# Fitting a minibinder to the edge of a DUF4180 protein

An exposed strand on a protein surface poses a double chemical problem. Its backbone offers hydrogen bonds that water already satisfies, while the side chains around it mix greasy surface with charge. A binder has to repay the cost of displacing that water and still give each group a suitable neighbour. Here the target is a DUF4180 domain-containing protein from a Bacteroidales bacterium, and the site takes in its first strand, nearby loops and part of a helix.

The target sequence, which may be one domain of the protein: MFIIHPVDPSGNIAELRPGTGTIRSAEDAVDILGNASYANCTKVIIHSASFATGFFDLRTGLAGDILQKFSNYRMRLAIVGDFSHLKSRSWRDFIRESNRGKMVCFMPTVEEAISVLIK

The starting minibinder, 92 residues long: SDDDDVNIKISVDKNGKGLDLNGPFKEVKNKGASASVSISDDDDDDLLNVEIEVGKDGKIKTMKREILKSKLNTPAFKKLLKAQIRKLFKAQ

Predicted complex (target, then binder):
Amino acid sequence: MFIIHPVDPSGNIAELRPGTGTIRSAEDAVDILGNASYANCTKVIIHSASFATGFFDLRTGLAGDILQKFSNYRMRLAIVGDFSHLKSRSWRDFIRESNRGKMVCFMPTVEEAISVLIK
Amino acid sequence: SDDDDVNIKISVDKNGKGLDLNGPFKEVKNKGASASVSISDDDDDDLLNVEIEVGKDGKIKTMKREILKSKLNTPAFKKLLKAQIRKLFKAQ
């Protein structure tokens, strides 16, 4: 179930409730994208705890596969959580480059994610 | 264009009792079609449950969402409700 943040005219935001390990594959991402589109949203917030553990190991390719689906659907994504435990240079570079773009961002709070998504 | 003429009936419930949002709400009754929105508080501090029900010729379709209490009376939310009701009618 989504929490909907109505934001007119910049497009509505679907926030997926926090959960552990519910997003395990690119196909799970496609289901989320379809449901968000049906809810008249063009932007999605996902809490970091909702991703399977392999998402945060860049060597698995899971993050790339999932984020490619959001790009293909032209959906903006904000991932909300505490990322301080991701100390690898690969993750720091990935987060920095993602936050410079517009397709995916990593934010500490839902409020900050909304603020970035409405720009 | 017939979706644009649909008036929405809003029913509000908080823990089995309605929230006092009463203004005149007109029930939508086109022949064979109806739409209603039920809003309830399920004890989450900032969230309301929004249930949208559309019916046509005895067939009912329901959609459930959550929103912040602060967004209930915003133009953006009202526009979203209208769009979601249109989608539910087209899905029938």
């Amino acid at each position: 179930m989504f929490i909907i943040h109505p934001v007119d005219p910049s497009g509505n935001i679907a926030e997926l409730r926090p959960g552990t390990g519910t997003i395990r594959s690119a196909e799970d991402a496609v289901d989320i994208l379809g449901n968000a589109s049906y809810a008249n949203c063009t932007k999605v917030i996902i809490h970091s705890a909702s991703f399977a553990t392999g998402f945060f190991d860049l060597r698995t390719g899971l993050a790339g596969d999932i984020l490619q689906k959001f790009s293909n659907y032209r959906m903006r994504l904000a991932i909300v959580g505490d990322f301080s435990h991701l100390k690898s240079r690969s993750w720091r570079d990935f987060i920095r480059e993602s936050n410079r773009g517009k397709m995916v961002c990593f934010m500490p709070t839902v409020e900050e994610a909304i603020s970035v998504l409405i720009k | 264009s017939d979706d644009d003429d649909v008036n929405i009936k809003i029913s509000v419930d908080k823990n089995g009792k309605g929230l006092d949002l009463n203004g005149p709400f007109k029930e939508v009754k086109n022949k064979g079609a109806s739409a209603s929105v039920s809003i309830s508080d399920d004890d989450d501090d900032d969230l309301l449950n929004v249930e949208i029900e559309v019916g046509k010729d005895g067939k009912i379709k329901t959609m459930k969402r959550e929103i912040l209490k602060s967004k209930l009376n915003t133009p953006a939310f009202k526009k979203l409700l209208k769009a979601q009701i249109r989608k539910l009618f087209k899905a029938q």

All structures and binding effects described here are computed predictions, and none is an experimental measurement. A script chooses the replacements, and each design is made from and compared with the best so far, called the incumbent. The first incumbent is the starting binder, which has no reliably predicted position on the target.

## 1. What do Gln84Val and Lys87Glu do to the binder's helix?

Together they are predicted to weaken binding. Valine trades a polar amide for a branched side chain that helices generally disfavor, and glutamate reverses a charge about a turn away. Neither the incumbent nor this design docks convincingly, so no particular contact can be blamed.

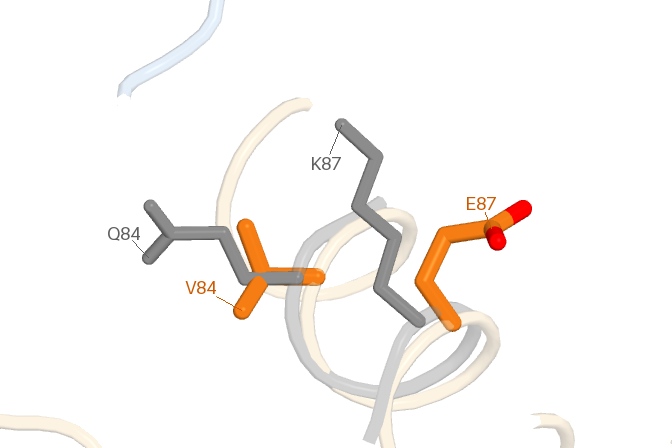
Gln84Val and Lys87Glu, with the old binder laid onto the new pose, old side chains gray and new ones orange; target residues, blue in close-ups, are too distant to be drawn here. Dashes in these pictures mark polar contacts in a single prediction; the text goes by what most predictions agree on, which may be fewer bonds.

## 2. How does the helix take Ala76Val with Lys87Phe?

This pair is predicted to be damaging. Both replacements add nonpolar surface to the helix, and the second removes a positive charge. Such surface usually pays only when it has a matching patch to cover, and the binder still finds no definite place on the target.

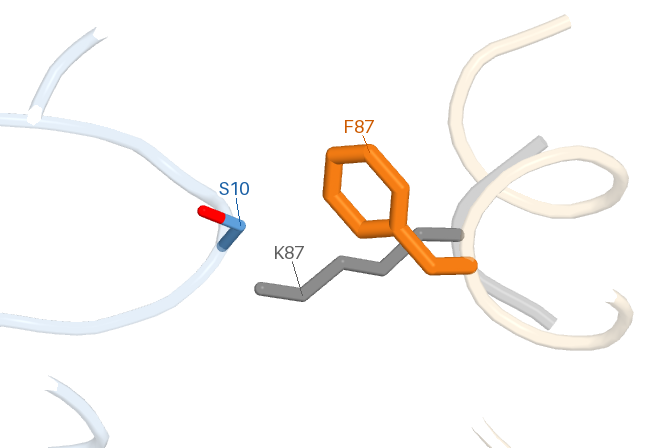
Lys87Phe and target Ser10, with the old binder laid onto the new pose.

## 3. What follows from Glu66Pro and Phe77Leu?

The prediction is a less stable complex. Proline removes a backbone hydrogen bond donor from the binder's fourth strand, while leucine takes an aromatic ring out of the helix. Either could be costly, but without a trustworthy binding geometry these remain general chemical possibilities.

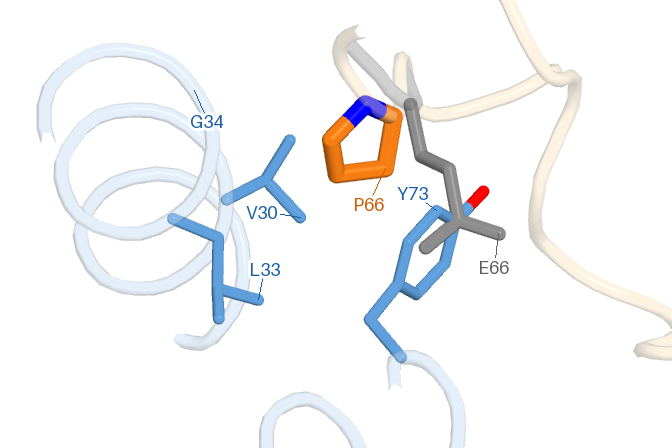
Glu66Pro with target Val30, Leu33, Gly34 and Tyr73, the old binder superimposed on the new pose.

## 4. Do Ile60Thr and Lys71Tyr change the picture?

They are predicted to be tolerated, leaving binding about where it was. Threonine makes the fourth strand more polar, and tyrosine puts a ring in place of a charge in the following loop. The binder's placement stays uncertain, and the starting sequence remains the incumbent.

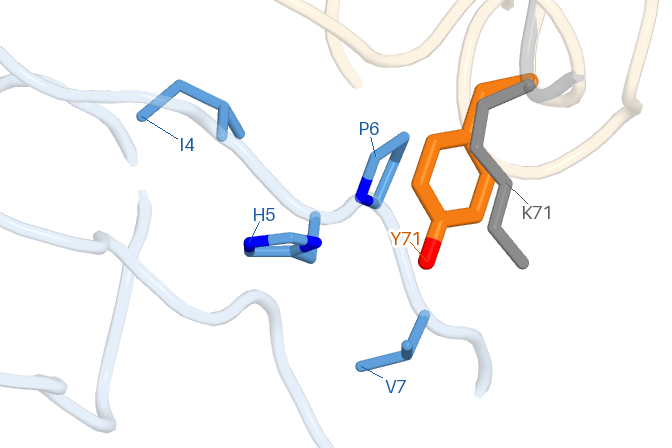
Lys71Tyr with target Ile4, His5, Pro6 and Val7.

## 5. What does Leu88Tyr do on its own?

Predicted binding is essentially unchanged. Tyrosine gives this helix position an aromatic face and a hydroxyl, but these do not settle the binder into a dependable arrangement with the target. The replacement is not kept.

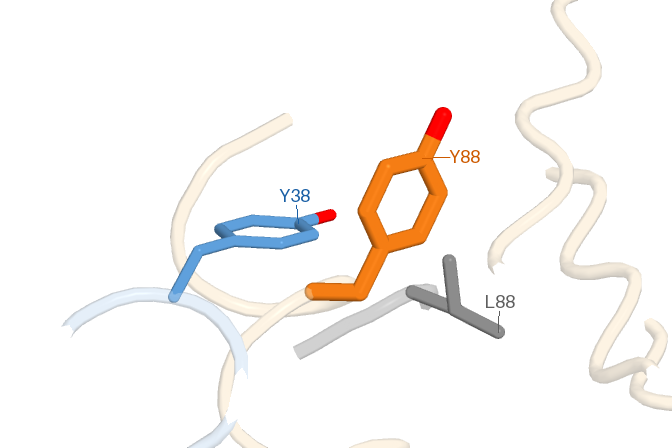
Leu88Tyr with target Tyr38.

## 6. How do Glu66Ile and Lys79Met fare?

The combination is predicted to destabilize the complex. Each replacement exchanges a charge for a hydrophobic side chain, one in the fourth strand and one in the helix. There is no reliable interface to inspect, and their separate effects are unknown.

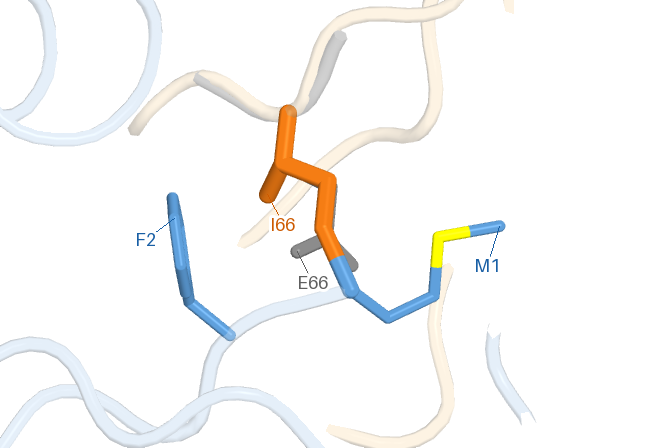
Glu66Ile with target Met1 and Phe2, the old binder overlaid on the new pose.

## 7. What is the effect of Gln84Met?

Gln84Met is predicted to weaken binding. Methionine has roughly the reach of glutamine but lacks its hydrogen bonding amide. A preference for that amide would fit both this result and design 1, although the unresolved docking leaves the idea tentative.

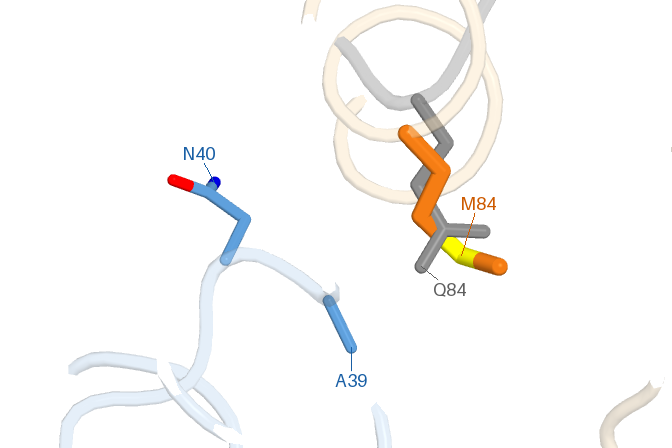
Gln84Met with target Ala39 and Asn40.

## 8. What happens with Arg65Gln and Glu66Leu side by side?

The pair is predicted to strengthen binding greatly, and this design becomes the incumbent. The binder now has a well-defined position, with its fourth strand alongside the target's first. The backbone of binder Leu66 hydrogen bonds to the backbones of target Phe2 and Ile4, and the leucine nestles against target Met1, Ile3 and Arg17. Next door, binder Gln65 rests on target Ile4.

Nonpolar side chains can shelter paired backbones from water, which plausibly helps here. Removing the arginine may matter too, and because the replacements arrive together, the gain belongs to the pair.

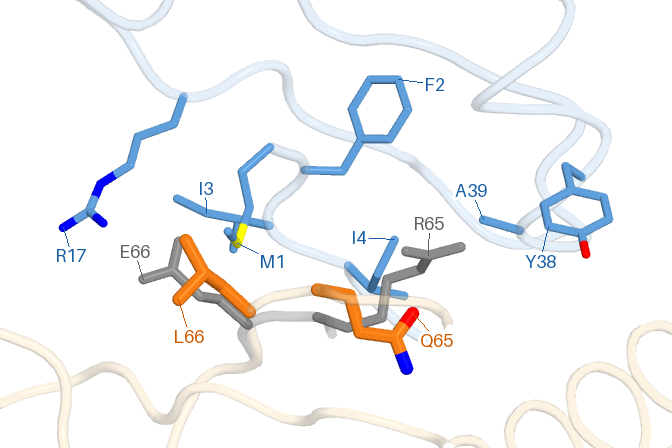
Arg65Gln and Glu66Leu with target Met1, Phe2, Ile3, Ile4, Arg17, Tyr38 and Ala39.

## 9. How does the complex respond to Ala76Gly and Ala91Ile?

These helix replacements are predicted to be damaging, so both are dropped. Binder Ala76 sits against target Pro6, whereas glycine only grazes it. At the other end of the helix, Ile91 makes fuller contact with target Tyr38 than alanine does. Target Asn40 also loses binder Leu80 as a neighbour and gains Lys87.

One reading is that the lost methyl group and glycine's flexibility cost more than isoleucine returns, but neither replacement is tested alone.

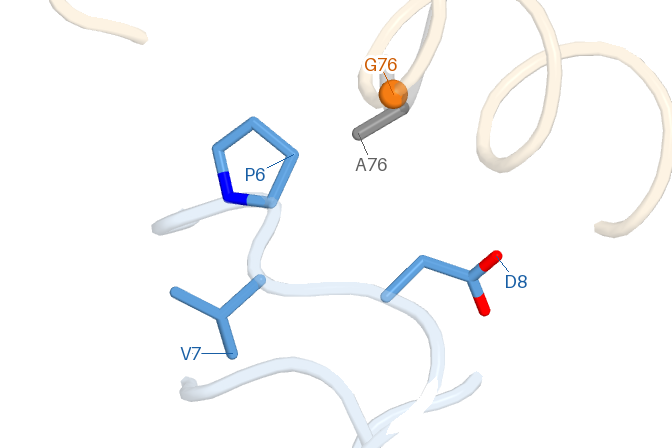
Ala76Gly with target Pro6, Val7 and Asp8.

## 10. Does Ala33Ile make a difference?

It is predicted to be tolerated, with no clear gain or loss. Neither alanine nor isoleucine at this binder loop position stays in touch with the target, which probably explains the indifference. Elsewhere, binder Lys79 picks up a packing contact with target Asp8, but the incumbent stays.

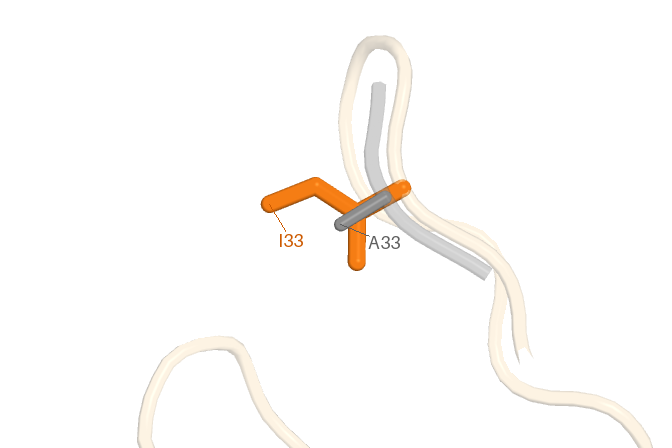
Ala33Ile, with no target residue near enough to be drawn.

## 11. What does Gln65Met bring to the fourth strand?

The modelled complex is about as stable as before, and glutamine is retained. Both side chains lie against target Ile4, suggesting that this contact needs reach more than it needs an amide.

Other contacts shuffle. Binder Lys64 meets target Met1, and binder Gln84 and Lys87 gain hydrogen bonds to the backbone of target Tyr38. Meanwhile binder Met63 leaves Tyr38, and binder Leu80 leaves target Asn12 and Asn40. These shifts may roughly cancel.

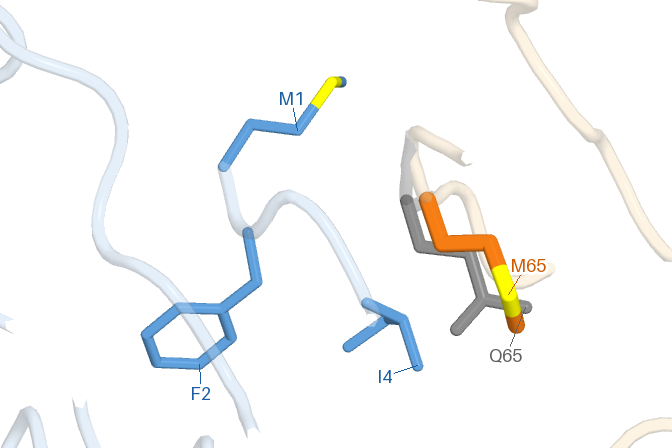
Gln65Met with target Met1, Phe2 and Ile4.

## 12. What comes of Lys71Leu together with Lys79Met?

They are predicted to destabilize the complex severely and are not carried forward. In the incumbent, the binder's loop residue Lys71 leans on target Pro6, and its helix residue Lys79 forms a salt bridge with target Asp8. With both replaced, the binder can no longer be placed with confidence.

Methionine cannot supply a countercharge for aspartate, and branched leucine may fit the proline less well than lysine's flexible chain. Either change, or both, could account for the loss.

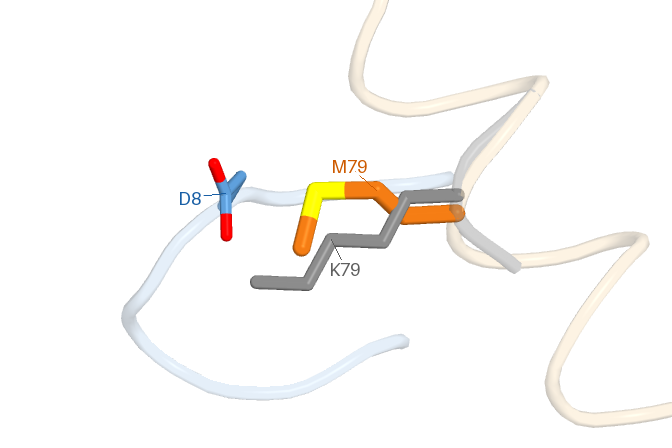
Lys79Met and target Asp8, with the variant laid onto the incumbent's pose.

## 13. How does Leu47Ala affect binding?

Much weaker binding is predicted, and leucine stays. From the binder's third strand, Leu47 reaches target Ile3, while alanine makes no lasting contact with the target. A new contact between binder Lys87 and target Asn40 does not compensate.

Because binder Leu66 also touches Ile3, the leucines appear to cover that hydrophobic side chain jointly. Shortening one probably opens a gap beside the paired strands.

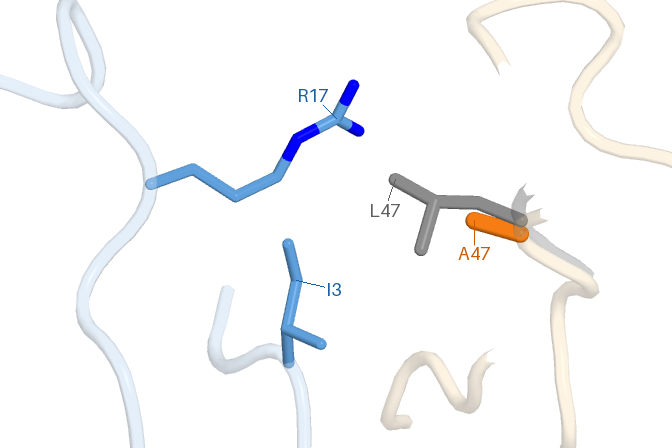
Leu47Ala with target Ile3 and Arg17.

## 14. What does Leu68His do farther along the fourth strand?

This replacement is predicted to be advantageous, and it is carried into a new incumbent. Leucine only brushes target His5, and histidine makes similarly light contact with both Ile3 and His5. Binder Lys64 also comes to rest against target Met1.

A polar ring may suit the rim of the interface better than leucine does, but such faint contacts do not fully explain the gain.

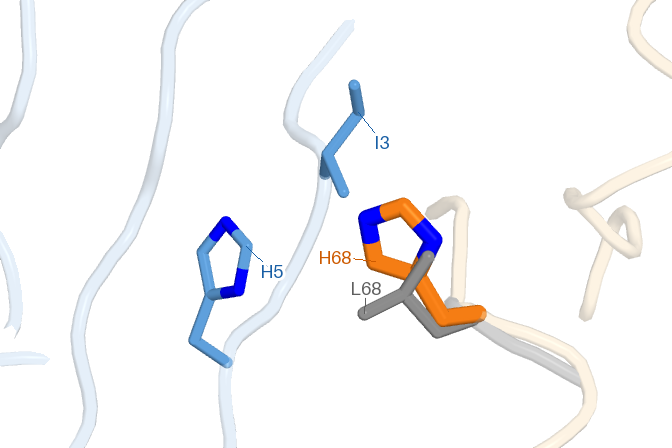
Leu68His with target Ile3 and His5.

## 15. What does the isomer swap Ile67Leu do?

It is predicted to weaken binding sharply, so the incumbent stands. Binder Ile67 presses against target Pro6, and with leucine there the complex loses its well-defined geometry.

The side chains have the same atoms, which points to shape as the cause. Isoleucine branches next to the backbone and generally favors strands, so it may both fit the proline and hold the fourth strand ready for pairing.

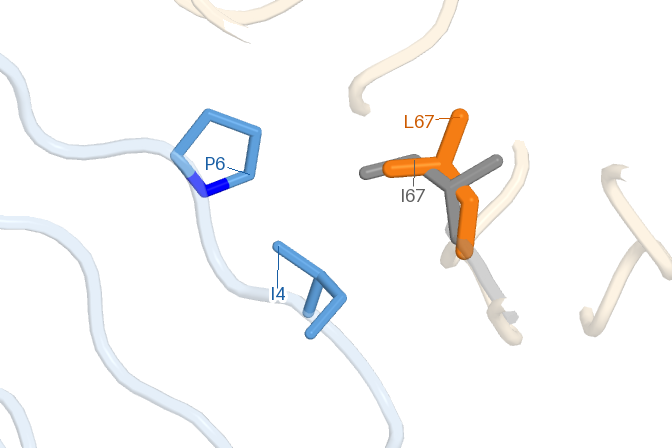
Ile67Leu with target Ile4 and Pro6.

## 16. What happens when Leu66Glu restores the starting residue?

The reversal is predicted to destabilize the complex, and leucine is kept. Glutamate preserves the backbone hydrogen bonds to target Phe2 and Ile4, still touches Met1 and Ile3, and exchanges packing against Arg17 for a salt bridge with it.

That bridge apparently fails to repay the cost of bringing a charge into a largely greasy patch. The comparison isolates a predicted preference for leucine over glutamate, while showing that the strands can pair with either in this background.

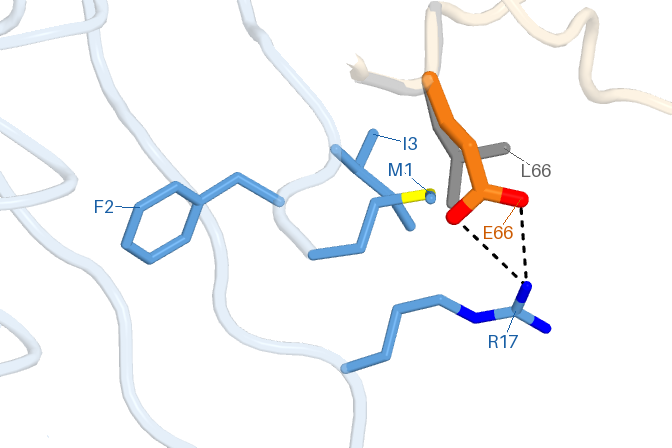
Leu66Glu with target Met1, Phe2, Ile3 and Arg17.

## What this target wants from a binder

The best overall is design 14, carrying Arg65Gln, Glu66Leu and Leu68His. It is predicted to bind far better than the starting binder, with a confidently modelled interface.

Its sequence: SDDDDVNIKISVDKNGKGLDLNGPFKEVKNKGASASVSISDDDDDDLLNVEIEVGKDGKIKTMKQLIHKSKLNTPAFKKLLKAQIRKLFKAQ

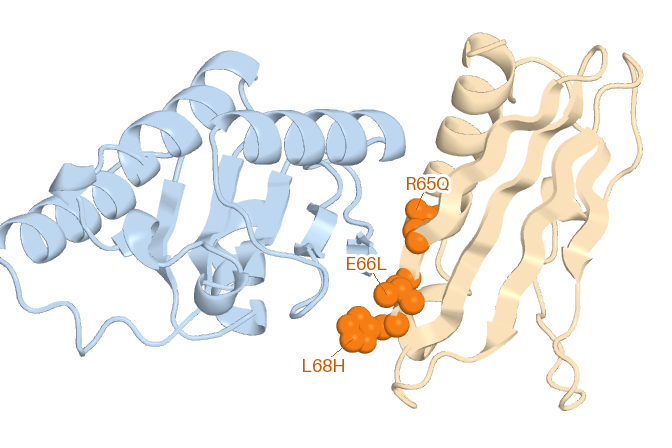
The whole final complex, with the target pale blue, the binder pale orange and the side chains that differ from the start as orange spheres.

The predictions favor a binder strand that pairs with the backbone of target Phe2 and Ile4, surrounded by well-fitted hydrophobic side chains. Single replacements give the clearest support to binder Leu47 against target Ile3, Leu66 against Met1, Ile3 and Arg17, and Ile67 against Pro6. Binder position 65 accepts glutamine or methionine, and histidine is preferred to leucine at 68.

The binder's loops and helix extend this modelled interface, though their individual contributions are less certain. Binder Lys71, Ala76 and Phe77 gather around target Pro6. Salt bridges join binder Asp42 to target Arg17 and binder Lys79 to target Asp8. At the target's helix, binder Met63, Lys87 and Leu88 contact Tyr38, while binder Gln84 and Lys87 hydrogen bond to the backbones of Ala39 and Ser37, respectively.

The predictions argue against trimming Leu47 to alanine, moving the branch of Ile67, or making Lys71 and Lys79 hydrophobic together. They also disfavor Gly76 combined with Ile91, and they prefer leucine's nonpolar fit at position 66 even when glutamate offers a salt bridge.